# Editing a minibinder against the flagellar rod protein FlgC

Target, the bacterial flagellar basal-body rod protein FlgC: MPGLGTSADGMSVQQRFMEVIAKNLANAEVTRTPEGGAYKREVAQMATDPATGQPTLQVAQDPNPGRKVYDPSHPDADAQGFVEYPNVDVNTELVDLMIVRRVHEANVTVFQAAKAMMRRALDI

Starting minibinder, 75 residues: SRRARALFLAAALLLELSGESIESAVRFVRAQLPGEPTDEELRAGVEETLREYQREARSGDPRRLPRFIMRAVRR

Modelled complex:
Amino acid sequence: MPGLGTSADGMSVQQRFMEVIAKNLANAEVTRTPEGGAYKREVAQMATDPATGQPTLQVAQDPNPGRKVYDPSHPDADAQGFVEYPNVDVNTELVDLMIVRRVHEANVTVFQAAKAMMRRALDI
Amino acid sequence: SRRARALFLAAALLLELSGESIESAVRFVRAQLPGEPTDEELRAGVEETLREYQREARSGDPRRLPRFIMRAVRR
């Protein structure tokens, strides 16, 4: 099942999920991208192909806004003197990475339940 | 560079936590740093960062590893 939702290069769904999280970690402080503006957090989601009914893995941008930090001397500062930083919380991404590894498969329902329980237990 | 350091940390975490090959970790970095560092240089950066991660993880001080990670990704 996870292999049916993989990319064209044959990566498992688990690997794709972990790489999305790792990419967010790597770009947590990137304020300028070629597309313009700060890096936007990516979210991997299980979806169903409406034509075939088979599961797929989709990557989308997290719609939540980034953090704004007042730093008017920063080259990426806006007209009001604010710099937008990515909507990435490194601790949250690390917890997600550990949970995805342990779930073995990127089942969104199981992942969300495990994440909610882990966040309660760690209180971080 | 700061960007390269963050990518090396992310790749080292992929390698340590997922059991991926070093070649896959290098490919992850290359996808986000197309250009001048050779694959050999990227490999060395990932391997060095993995060794630093393991040293911090084995220190016995539970605050060192999170602090190391935060410093690597923040600038």

The site on FlgC is mostly helical. One stretch runs from Gln15 through Met18, Glu19, Ala22, Lys23, Leu25 and Ala26 to Asn27, with Glu29 in a loop beyond. Another supplies Val90, Leu94, Leu97, Met98 and Arg101. The binder meets this surface with helices 1, 2 and 4 and a loop.

All structures and binding effects here are computed predictions, not experimental findings. Each round edits the baseline, the best design so far, and is compared with it.

## Helix 1 and the flanking helices

Round 1 flags L17A+Q32F+M70Y as probably far looser than the baseline. In the starting binder, Leu17 rests against the target's Leu97 and Arg101 and hydrogen-bonds to Arg101 through its backbone. Binder Gln32 touches FlgC's Lys23 and hydrogen-bonds to Asn27, while binder Met70 covers FlgC's Val90. The variant has no reliable bound structure, and lost packing, a lost polar group or aromatic bulk could each be responsible.

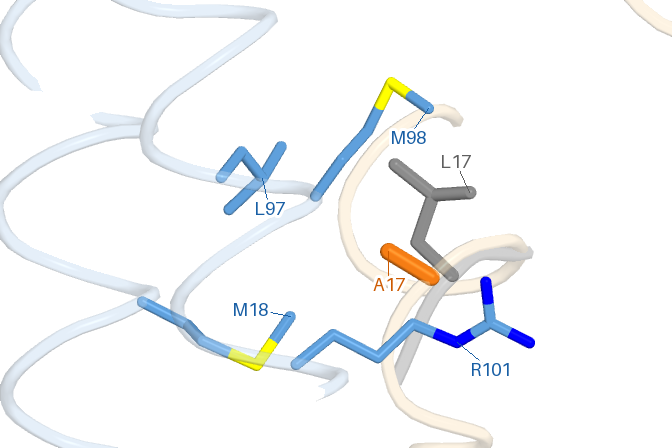
L17A laid onto the baseline pose near target Met18, Leu97 and Arg101, with the old side chain gray, the new one orange and target residues blue. In every panel, a dashed line is a polar contact in that particular model; only those that persist from model to model count as bonds in the text.

Relative to the baseline, R3L+A6V+R74D in round 2 greatly weakens the predicted association. Binder residues Arg3, Ala6 and Arg74 originally meet the target's Asn27, Ala26 and Glu29, respectively. Aspartate at 74 would put a negative charge near a glutamate, but no dependable pose emerges and the edits cannot be separated here.

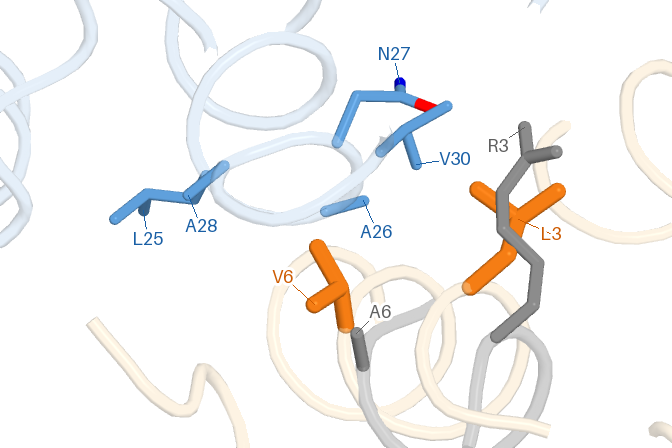
R3L+A6V laid onto the baseline pose beside target Leu25, Ala26 and Asn27.

What R3L alone produces in round 3 is much weaker predicted binding. Leucine cannot replace arginine's hydrogen bond to the target's Asn27, which suggests that this edge prefers a long polar side chain. With the variant's placement uncertain, that remains an inference.

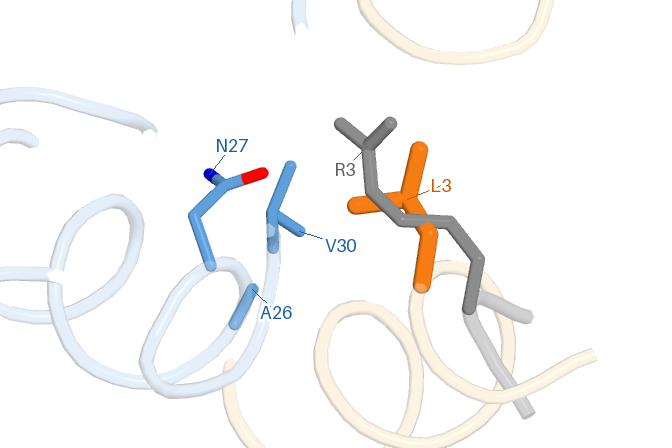
R3L overlaid on the baseline pose near target Ala26, Asn27 and Val30.

Round 4 marks S18G as probably tighter, and it becomes the baseline. Serine at this end of helix 1 leans on the target's Met18; glycine gives up that contact and forms a backbone hydrogen bond to the target's Arg101. Glycine allows backbone angles that other residues resist, which may help form this bond. Binder Glu20 also comes against the target's Glu19, bringing like charges close together.

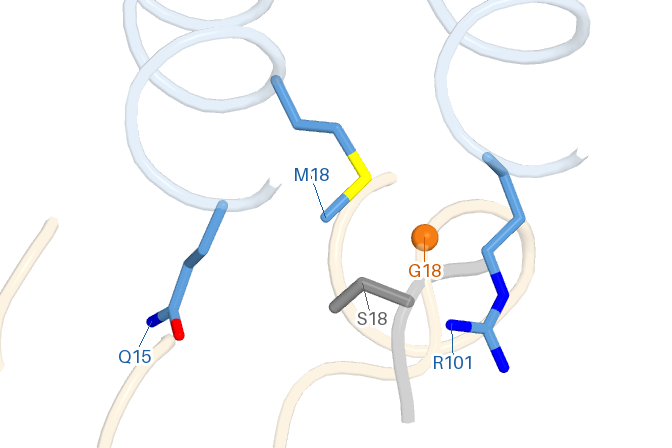
S18G with target Gln15, Met18 and Arg101.

Compared with this baseline, L7F+M70L+R74L in round 5 sharply weakens the modelled association. The binder's Leu7, Met70 and Arg74 lie against FlgC's Ala26, Val90 and Glu29, respectively. The edits add a ring, replace a flexible chain with a branched one and remove a positive charge near an acid. No trustworthy pose shows which matters.

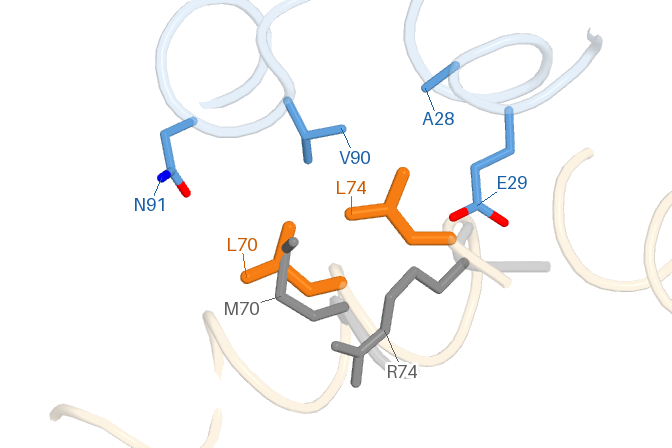
M70L+R74L near target Glu29, Val90 and Asn91.

In round 6, A6V yields far weaker predicted binding. Binder Ala6 sits directly against the target's Ala26, and the valine variant cannot be placed convincingly. Valine is wider and less comfortable in a helix, so crowding or local strain is a plausible cause. Like R3L, this edit from round 2 is damaging by itself.

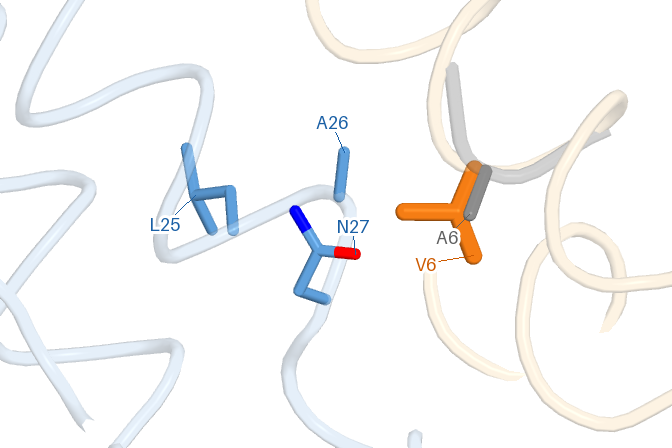
A6V laid onto the baseline pose beside target Leu25, Ala26 and Asn27.

## The hydrophobic patch and the loop at position 20

Round 7 flags L17A+Q54E+V73L as probably much looser. In the baseline, binder Leu17 contacts the target's Leu97, binder Val73 contacts its Val90, and binder Gln54 has no lasting contact. The variant's position is unresolved. L17A also appears in round 1, making lost hydrophobic packing a suspect, although it is never tested alone.

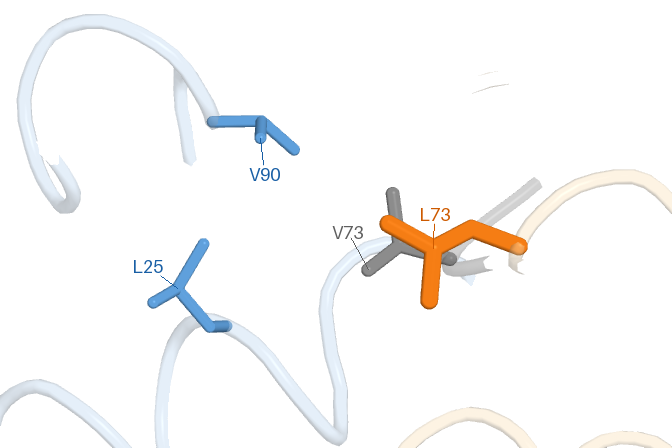
V73L overlaid on the baseline pose near target Leu25 and Val90.

Against the baseline, L14F+E20F+F28W in round 8 greatly reduces the expected association. Binder Leu14 lies across FlgC's Met18, Glu19 and Ala22; binder Glu20 meets Gln15, Met18 and Glu19; and binder Phe28 covers Glu19, Ala22 and Lys23. Enlarging them together may overcrowd this shared surface, though no credible pose is available to confirm it.

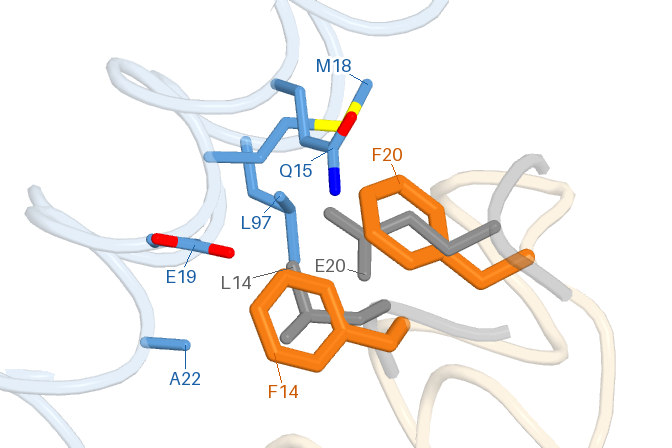
L14F+E20F near target Gln15, Met18, Glu19 and Ala22.

What R3H+G18T+I69M produces in round 9 is far weaker modelled binding, with no settled pose. Binder Arg3 only grazes the target's Asn27 in this baseline, so its hydrogen bond is evidently not constant. Binder Gly18 bonds to FlgC's Arg101, and binder Ile69 rests on Leu94. Threonine could restrict the backbone at 18, but either companion edit might also contribute.

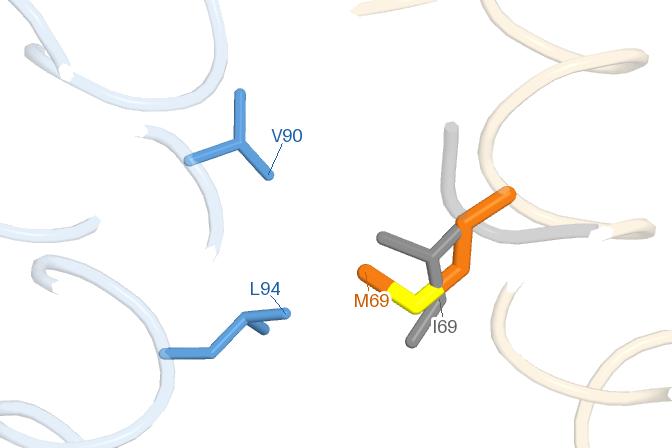
I69M laid onto the baseline pose near target Val90 and Leu94.

Round 10 marks L13A+G18D+V73W as probably far looser. Binder Leu13 lightly brushes the target's Leu25, Leu94 and Leu97, and alanine would withdraw from them. Aspartate would limit glycine's freedom at 18, despite a charge that complements the target's Arg101, and tryptophan needs much more room beside the target's Val90. These remain possibilities, since the complex is poorly defined.

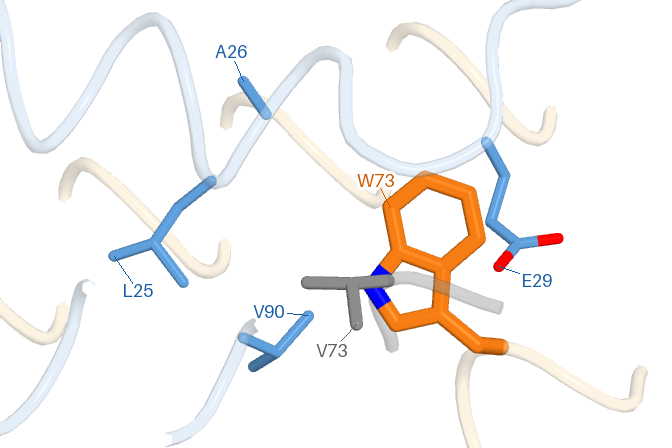
V73W overlaid on the baseline pose near target Leu25, Glu29 and Val90.

Relative to the baseline, E20R+S24P+T38S in round 11 greatly weakens the predicted association and leaves no reliable pose. Replacing binder Glu20 with arginine looks attractive beside the target's Glu19. However, binder Ser24, which skims FlgC's Gln15 and Glu19, becomes a proline that could distort helix 2. Binder Thr38 makes no steady contact. The charge reversal cannot be judged separately.

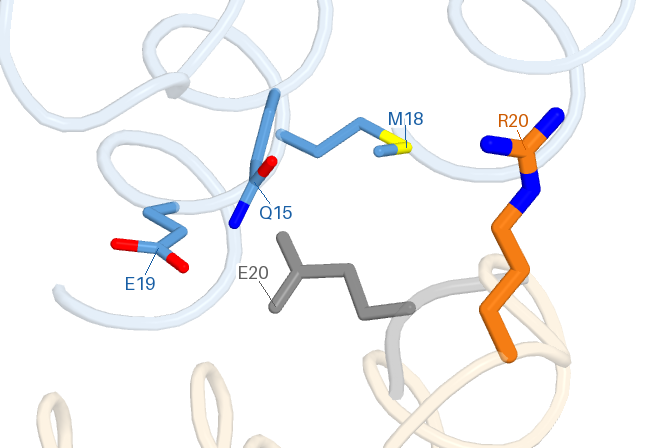
E20R laid onto the baseline pose near target Gln15, Met18 and Glu19.

In round 12, L13R gives much weaker predicted binding and an uncertain placement. Although binder Leu13 makes only light contact, its target neighbours are Leu25, Leu94 and Leu97. Burying a charge among leucines is costly, so the position probably needs to stay hydrophobic.

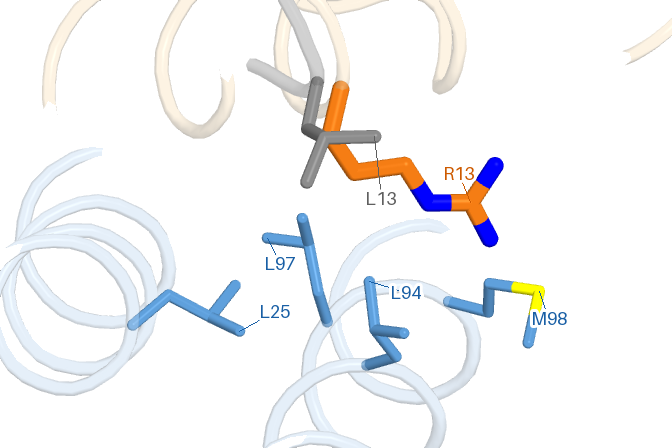
L13R overlaid on the baseline pose among target Leu25, Leu94, Leu97 and Met98.

Round 13 flags E20F+R58A+V73L as probably tighter, and all three edits join S18G in the baseline. Binder Phe20 keeps the contacts with FlgC's Gln15, Met18 and Glu19 without the like-charge pairing. Binder Leu73 retains the target's Val90 and reaches Leu25 too, while position 58 has no steady contact before or after. Binder Leu14 loses touch with FlgC's Glu19, and binder Ile69 with Leu94.

Less repulsion and a longer hydrophobic reach plausibly explain the gain, but no edit is isolated. V73L and E20F also appear in rounds 7 and 8, which shows how a poor combination can include acceptable edits.

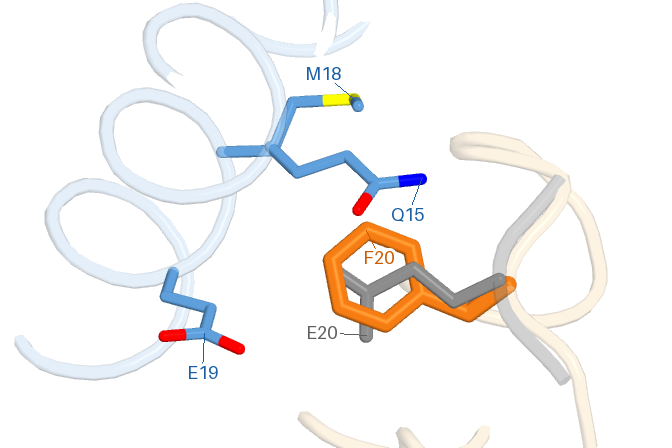
E20F with target Gln15, Met18 and Glu19.

## The Ala22–Ala26 surface and the periphery

Compared with the new baseline, A10E in round 14 drastically weakens the modelled association. Binder Ala10 fits against the target's Ala22 and Ala26. The variant has no dependable pose, but such close, nonpolar contact probably leaves neither room nor a polar partner for glutamate.

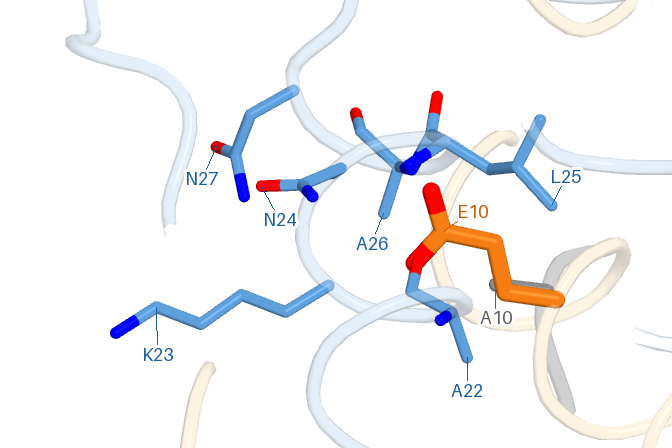
A10E laid onto the baseline pose near target Ala22, Lys23 and Ala26.

What A10K+F28L+L73Q produces in round 15 is far weaker predicted binding, again without a clear pose. Lysine puts the opposite charge on the same alanine surface. F28L removes the ring covering the target's Glu19, Ala22 and Lys23, and L73Q places a polar group by its Leu25 and Val90. The result fits a need for a small residue at 10 without proving it.

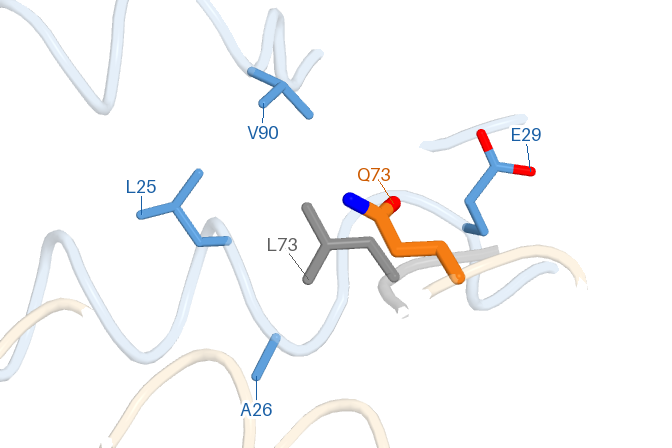
L73Q overlaid on the baseline pose near target Leu25, Glu29 and Val90.

Round 16 marks I22L+E41Q+P66Q as probably indistinguishable from the baseline, which stays in place. Binder positions 22 and 41 make no steady target contact in either form. Unlike the proline it replaces, binder Gln66 hydrogen-bonds to the target's Asn91, and binder Ile69 regains FlgC's Leu94. Added contacts need not improve a prediction, and these do not explain the unchanged result.

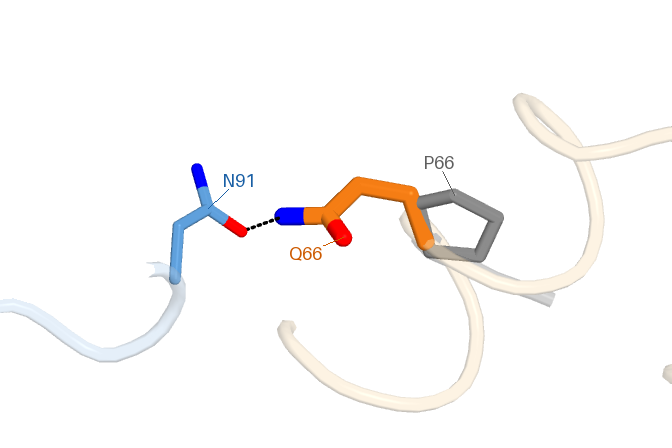
P66Q beside target Asn91.

## The whole interface

The best design carries S18G+E20F+R58A+V73L. It has a confidently modelled interface and is predicted to bind far better than the starting design.

Its sequence: SRRARALFLAAALLLELGGFSIESAVRFVRAQLPGEPTDEELRAGVEETLREYQREAASGDPRRLPRFIMRALRR

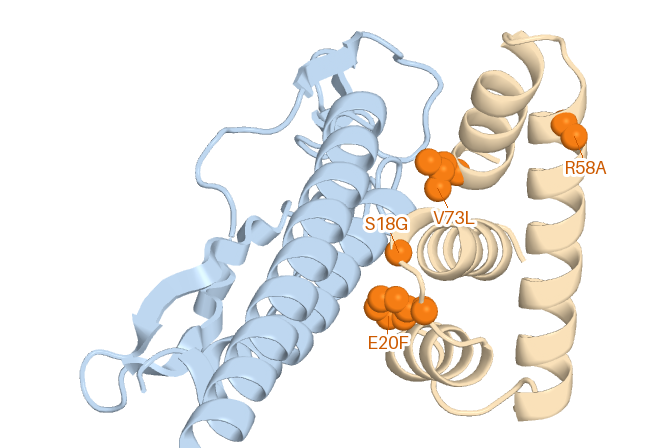
The final complex, with FlgC pale blue, the binder pale orange and side chains that differ from the start as orange spheres.

The predictions favor a close, largely nonpolar fit along binder helix 1. Ala6 and Ala10 stay small against FlgC's Ala22 and Ala26, while binder leucines 7, 13, 14 and 17 cover the target's Ala26, Leu94, Met18 and Leu97. Glycine at 18 suits the backbone hydrogen bond to the target's Arg101, and arginine is preferred to leucine at 3, beside the target's Asn27.

With less direct evidence, they favor phenylalanines at binder positions 20 and 28 over the target's Gln15–Lys23 stretch, and binder Met70 and Leu73 against the target's Val90, with Leu73 also reaching Leu25. Binder Gln32 and Arg74 remain beside FlgC's Lys23 and Glu29.

The clearest things to avoid are added bulk at binder position 6, a large charged residue at 10 or 13, and a hydrophobic replacement at 3. Shortening Leu17 or replacing Gly18 with threonine or aspartate also looks risky, though those edits are seen only in combinations.